User: A tryptophan on a helix marks this site on a PqqD family protein from Paenibacillus. I have a nanobody to vary against it.

Target sequence: MKIARSEETATTSLSEECIVLDINNGEYFGLEGALMELWLELETGTREFDQILSKWKSEFDQSEAELTDILQNAIQELWAKNLVKVDAS

Starting nanobody: EVQLVESGGGLVQPGRSLTLSCAASGFTDGINAEGWYRQAPGKQRELVAAIYDEDVYYADSVKGRFTISRDNAKNSIYLQMNSLRPEDTALYYCAALVMSASVLYWGQGTQVTVSS

Predicted starting complex, target first:
């Protein structure tokens, strides 16, 4: 599974959150925790699910099963907000 | 085998309404997020509406005119399209995000044509 940021967004990073603006409709989103971590992973382009998970396994003490669940839920939430594209066709 | 089947498309005059339906079959307890995409000729496919748990998303171009809903008992989602415009002309796809499979499933699409 490949994940990428949707086009036409702007990001402002704060100490413990990102503020993401959808430029097309003027809505903004406060991303914290896992949502922020996923958003930051996508800054430089499209990422594979397994690449993100491998990096998170090296950075966080949680089990692979816990990190997998956290990453899956973050992807679903950002996809449903139209902030990410999945399988960037 | 998993399937998404769209229905309810057709030719309508501007200002009229249509309801699209998407029936899901063959999915076990794996669908938490669903949506409607559309693709006009020569344009990129765009997400029109999505539903995740109780949260809904609408593209700006359809806010106030389109409504997404889900009937869990029928494993179906719907798109109520009101005040249709020629620019809504597109092939409309149902999509389901199944994270356990790491797949975004697509239906075959249903054509909506808005023309006077």
């Amino acid at each position: 599974m490949k994940i990428a940021r949707s086009e036409e967004t702007a990001t402002t990073s704060l100490s413990e959150e990102c503020i993401v603006l959808d430029i097309n409709n003027g809505e903004y989103f406060g991303l914290e925790g896992a949502l922020m971590e996923l958003w930051l992973e996508l800054e430089t382009g499209t990422r594979e699910f397994d690449q993100i998970l491998s990096k998170w396994k090296s950075e966080f003490d949680q089990s692979e099963a816990e990190l997998t669940d956290i990453l899956q839920n973050a992807i679903q939430e950002l996809w449903a907000k139209n902030l990410v594209k999945v399988d960037a066709s | 085998e998993v399937q998404l089947v769209e229905s309810g498309g057709g030719l309508v005059q501007p200002g009229r309404s249509l309801t699209l339906s998407c029936a899901a079959s063959g999915f076990t307890d794996g669908i938490n997020a669903e949506g409607w995409y559309r693709q006009a000729p020569g344009k990129q496919r765009e997400l029109v509406a999505a539903i995740y748990d109780e949260d809904v998303y609408y593209a700006d171009s359809v806010k106030g005119r389109f409504t997404i809903s889900r009937d869990n008992a029928k494993n179906s989602i719907y798109l109520q399209m009101n005040s249709l415009r020629p620019e809504d002309t597109a092939l409309y796809y149902c999509a389901a995000l199944v994270m356990s499979a790491s797949v975004l499933y697509w239906g075959q699409g249903t054509q909506v044509t808005v023309s006077s």

How do they meet?

Model: With each chain numbered sequentially, that tryptophan is the target's W79, and the nanobody's A33, Y37, L97 and L104 gather around it. CDR2 lies along target residues Q76 to N82, while CDR3 reaches the target's M1 and F49. Every structure and change in binding here comes from calculation, not experiment.

User: The first step is S102Q in CDR3, where the serine rests against the target's M1. What happens?

Model: The mutation is predicted to be beneficial, and this variant becomes the current lead. Glutamine keeps that contact, hydrogen-bonds to the backbone of M1 and also meets target F49. Its extra length probably brings both within reach.

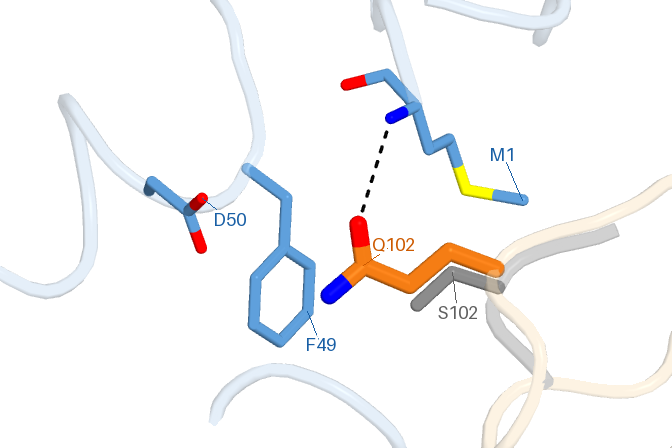
S102Q, with the old side chain gray, the new one orange, and target residues M1, F49 and D50 blue. Throughout, dashed lines are the polar contacts of just the one model drawn; some don't hold up in repeat predictions, and the text doesn't count them.

User: What about Y52I with L104V? In CDR2, Y52 hydrogen-bonds to target Q76 and lies against Q76, E77 and A80. In CDR3, L104 touches target W79 and V86.

Model: The pair is predicted to be severely damaging. No reliable binding arrangement emerges, so there are no new contacts to read. Both replacements are smaller and branch near the backbone, which may leave gaps, but neither can be blamed alone.

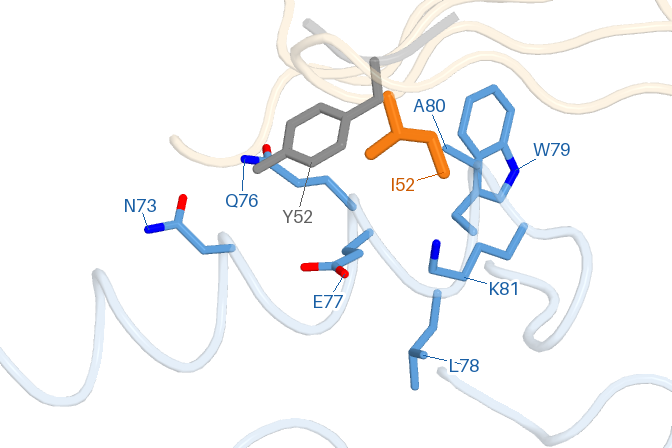
Y52I overlaid on the earlier design's pose, near target Q76, E77 and A80.

User: G35 in CDR1 only grazes target W79. How does G35W fare?

Model: The calculation strongly disfavors it and cannot place the nanobody with confidence. Glycine's lack of a side chain may be what leaves room for the target's tryptophan.

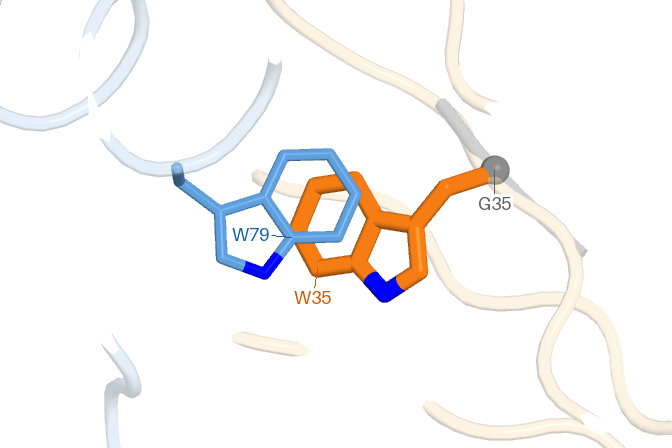
G35W overlaid on the earlier design's pose, beside target W79.

User: Its neighbor E34 also has only marginal contact with target W79. What does E34W do?

Model: It is predicted to stabilize the complex greatly, and joins S102Q in the current lead. Yet W34 hardly touches W79 either. Elsewhere, the nanobody's A33 and M99 gain contact with target Q76, N32 and Y52 lose their hydrogen bonds to it, and D55 comes near the similarly charged target E77. These contacts do not explain the gain, though an effect on the nanobody's own loop conformation is possible.

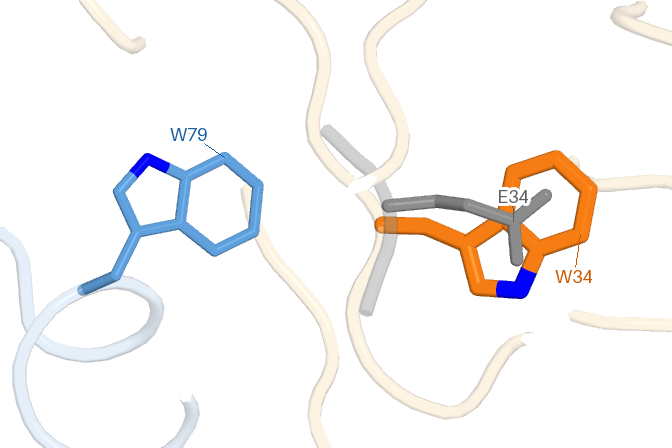
E34W, shown with target W79.

User: And Y58F in CDR2? The tyrosine's backbone hydrogen-bonds to target N25.

Model: That step is predicted to be neutral, and the current lead keeps Y58. Phenylalanine just brushes N25, without the bond, suggesting that neither this bond nor the hydroxyl contributes much.

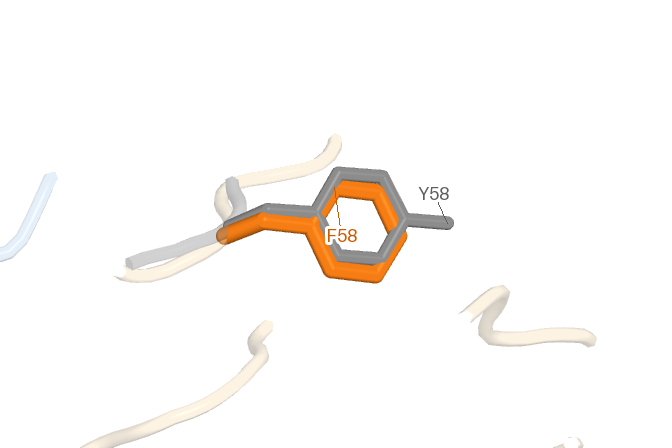
Y58F, with no target residue near enough to be drawn.

User: Next door, Y57 hydrogen-bonds to target N25 and N82 and leans on K81 and N82. What comes of Y57A?

Model: It is predicted to be highly deleterious. Alanine makes only glancing contact with target A80 and K81, and both hydrogen bonds disappear. A methyl group seems too short to reach across the end of the target helix.

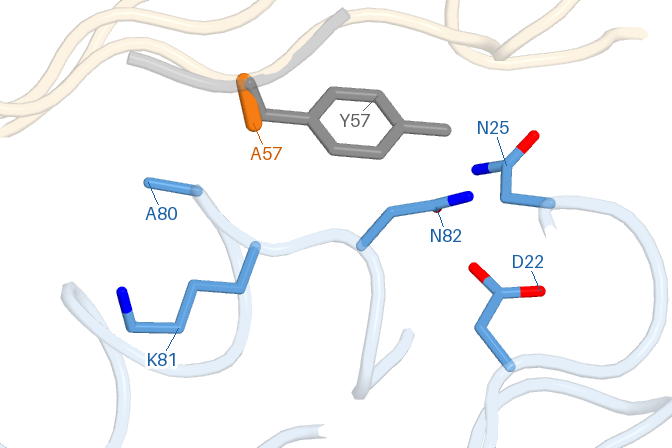
Y57A among target N25, A80, K81 and N82.

User: M99 in CDR3 nestles among the target's M1, F49, Q72, I75 and Q76. What is the prediction for M99G?

Model: It is predicted to destabilize the complex. Glycine offers only a backbone hydrogen bond to target Q72, and the nanobody's Q102 loses its bond to target M1. Nearby, the nanobody's L97 picks up contacts, but apparently cannot make up for the methionine missing from this largely greasy pocket.

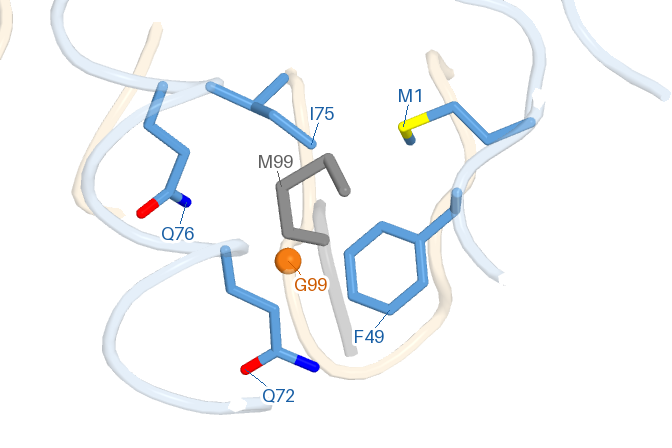
M99G with target M1, F49, Q72, I75 and Q76.

User: Y52 now lies against target Q76, E77 and A80. What about Y52F?

Model: This mutation is disfavored by the calculation. Phenylalanine touches the same residues, so the contacts give no clear reason. The tyrosine hydroxyl may suit this polar face of the helix, since it hydrogen-bonds there in some other variants.

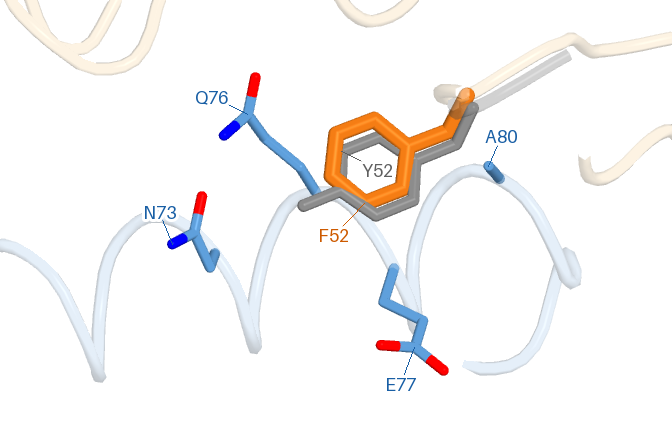
Y52F beside target N73, Q76, E77 and A80.

User: How does M99S do, replacing the methionine that spans target M1, F49, Q72, I75 and Q76?

Model: It is predicted to be very damaging. Serine hydrogen-bonds to the backbone of target Q72 and touches Q72 and Q76, but misses M1, F49 and I75. A polar bond appears a poor substitute for that hydrophobic packing, although the contacts leave unclear why serine fares worse than glycine.

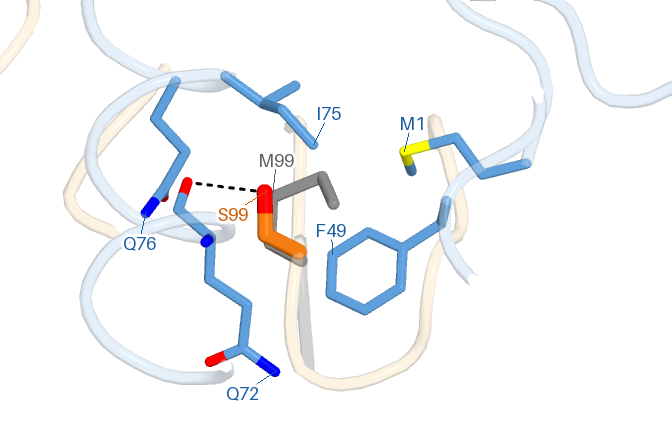
M99S with target M1, F49, Q72, I75 and Q76.

User: In the current lead, N32 of CDR1 scarcely reaches target Q76. What follows from N32D?

Model: The change is predicted to be deleterious. Aspartate settles against Q76, but the nanobody's A33 loses contact with that residue, and the salt bridge from framework K63 to target E27 is lost. Added negative charge may be unwelcome near a helix carrying the target's E77.

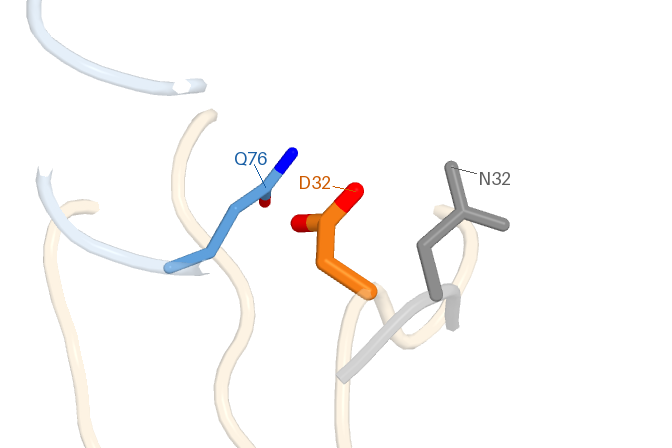
N32D next to target Q76.

User: L97 in CDR3 contacts target M1, Q76 and W79. What about L97W?

Model: It is predicted to destabilize the complex greatly. Tryptophan keeps those partners and adds target I75 and V86, while the nanobody's M99 loses target M1 and its A33 loses target Q76. The large ring probably crowds its neighbors, so touching more of the target need not mean fitting better.

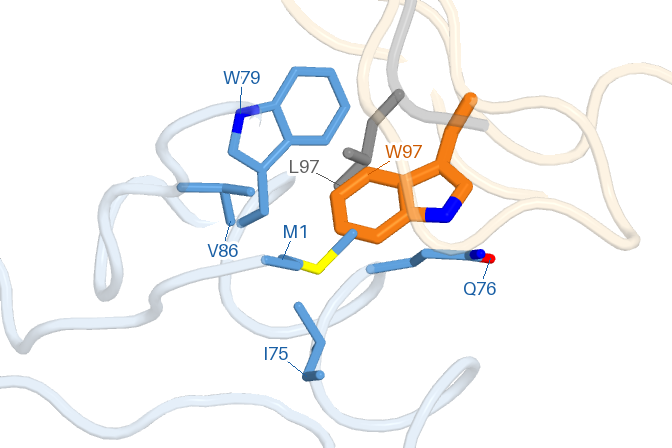
L97W among target M1, I75, Q76, W79 and V86.

User: And M99Y, in the pocket where methionine meets target M1, F49, Q72, I75 and Q76?

Model: Tyrosine is heavily disfavored by the calculation, which finds no dependable pose. A rigid ring may not fit where a flexible chain does. Taken with glycine and serine, this suggests a pocket that needs filling but has limited room.

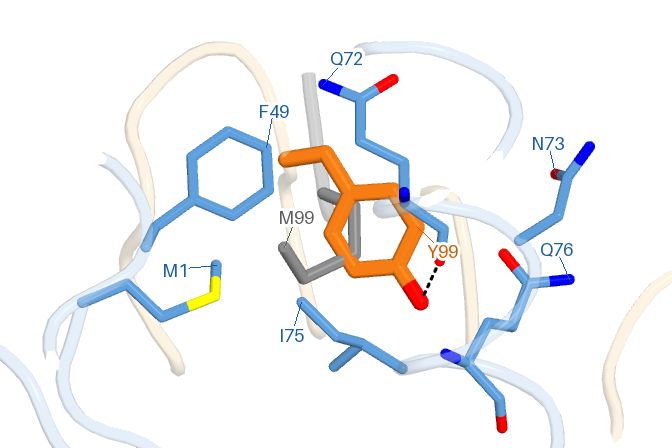
M99Y with target M1, F49, Q72, I75 and Q76.

User: What does N32L do, given the asparagine's faint contact with target Q76?

Model: It is predicted to be tolerated, with no real change, so the current lead keeps N32. Leucine likewise only skims Q76. As the amide seems dispensable, aspartate's penalty more plausibly comes from its charge.

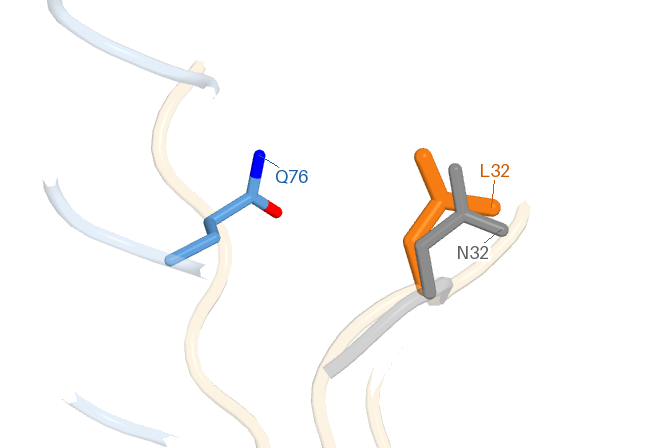
N32L next to target Q76.

User: Consider D53R with Y57H, both in CDR2. D53 has no consistent target contact, while Y57 hydrogen-bonds to target N25 and N82 and rests on K81 and N82.

Model: Together they are predicted to be advantageous, and both enter the current lead. R53 hydrogen-bonds to target N73. H57 gives up the tyrosine's bonds but lies against target A80 and K81 and bonds to the K81 backbone. The nanobody's A95 also meets target W79. Arginine may help through its reach and by replacing a negative charge near an acidic surface, while histidine preserves a polar ring, but their contributions cannot be separated.

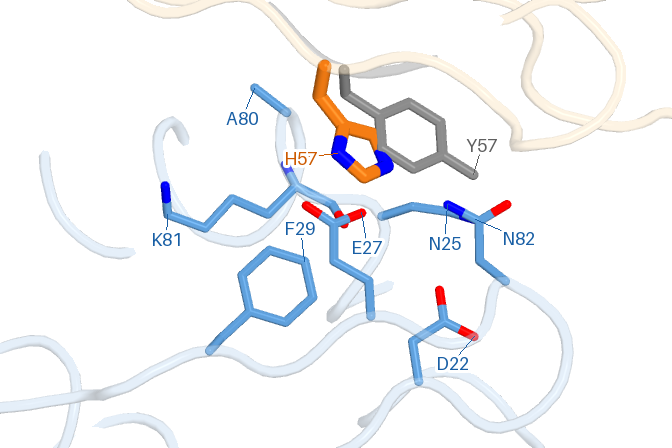
Y57H with target N25, A80, K81 and N82.

User: Q102 touches target M1 and F49 and hydrogen-bonds to the M1 backbone. How does Q102L compare?

Model: It is predicted to be damaging. Leucine touches both residues, but its side chain cannot form the hydrogen bond. That points to glutamine's amide, beyond its size, as the useful feature.

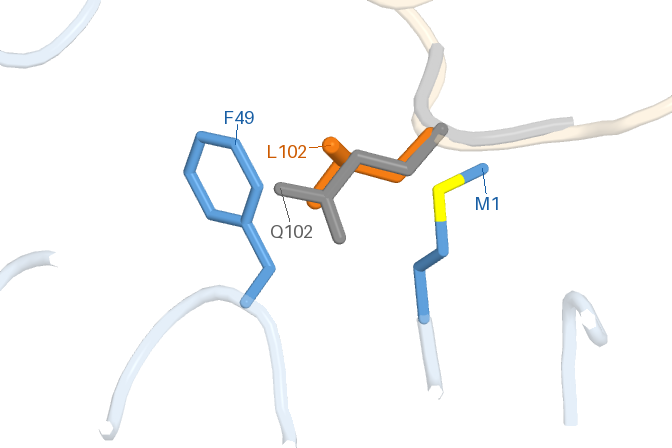
Q102L beside target M1 and F49.

User: What about G35Y with L104V? G35 is at the edge of contact with target W79, and L104 sits against W79 and V86.

Model: This combination is predicted to be strongly deleterious, and no trustworthy model of the complex results. Tyrosine may intrude on the space for W79, as proposed for G35W, and valine may fall short of it. L104V never appears alone, so its own cost is unknown.

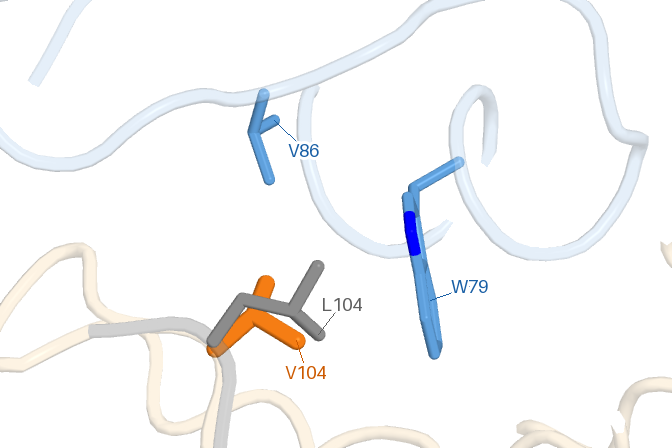
L104V overlaid on the earlier design's pose, with target W79 and V86.

User: In the current lead, L97 rests against target Q76 and W79. What happens with L97R?

Model: It is predicted to destabilize the complex severely, leaving the nanobody without a convincing placement. Arginine would probably bury a long, charged side chain beside the target's tryptophan, where compact, nonpolar leucine fits.

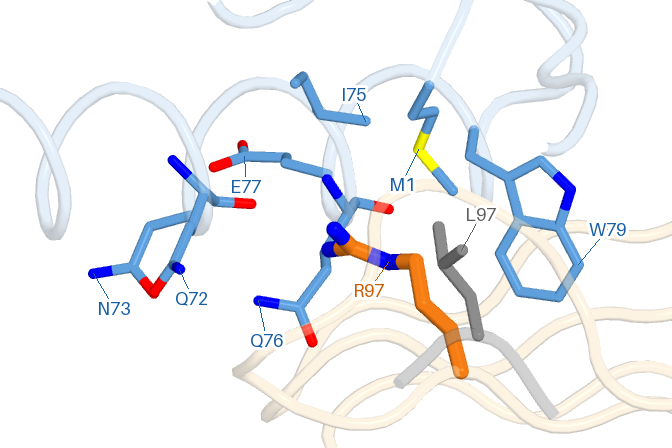
L97R overlaid on the earlier design's pose, near target I75, Q76 and W79.

User: Which variant ranks highest overall?

Model: The one carrying E34W, D53R, Y57H and S102Q. It is predicted to bind far better than the starting nanobody, and its interface is modelled with confidence.

Its sequence: EVQLVESGGGLVQPGRSLTLSCAASGFTDGINAWGWYRQAPGKQRELVAAIYREDVHYADSVKGRFTISRDNAKNSIYLQMNSLRPEDTALYYCAALVMSAQVLYWGQGTQVTVSS

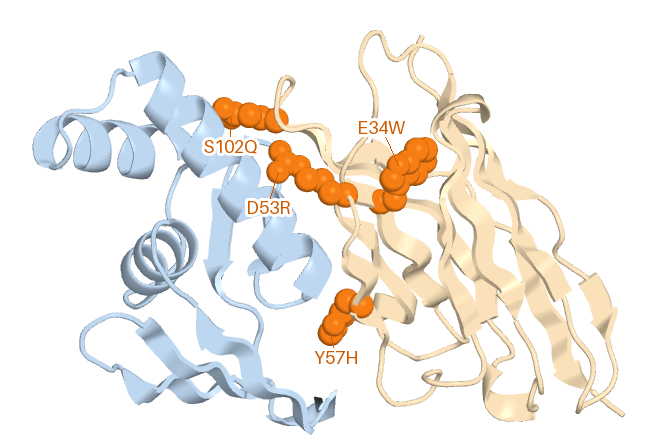
The whole complex, with the target pale blue, the nanobody pale orange, and side chains that differ from the start as orange spheres.

User: So what does this target want from a binder?

Model: The predictions favor a snug, mostly nonpolar surround for target W79, built from the nanobody's A33, Y37, A95, L97 and L104, with Y37 adding a hydrogen bond and G35 apparently leaving room. They also strongly favor tryptophan at nanobody position 34, for reasons the contacts do not reveal.

In CDR3, they favor flexible, hydrophobic M99 in the pocket lined by target M1, F49 and I75, and the amide of Q102 for bonding to the target backbone. In CDR2, they favor tyrosine at 52 along the helix and a ring capable of hydrogen bonding at 57, with histidine there ranking best in combination with R53.

The calculations argue against bulky rings at nanobody position 35, extra bulk or positive charge at 97, tiny residues or tyrosine at 99, alanine at 57, negative charge at 32, and removing the polar groups of Y52 or Q102.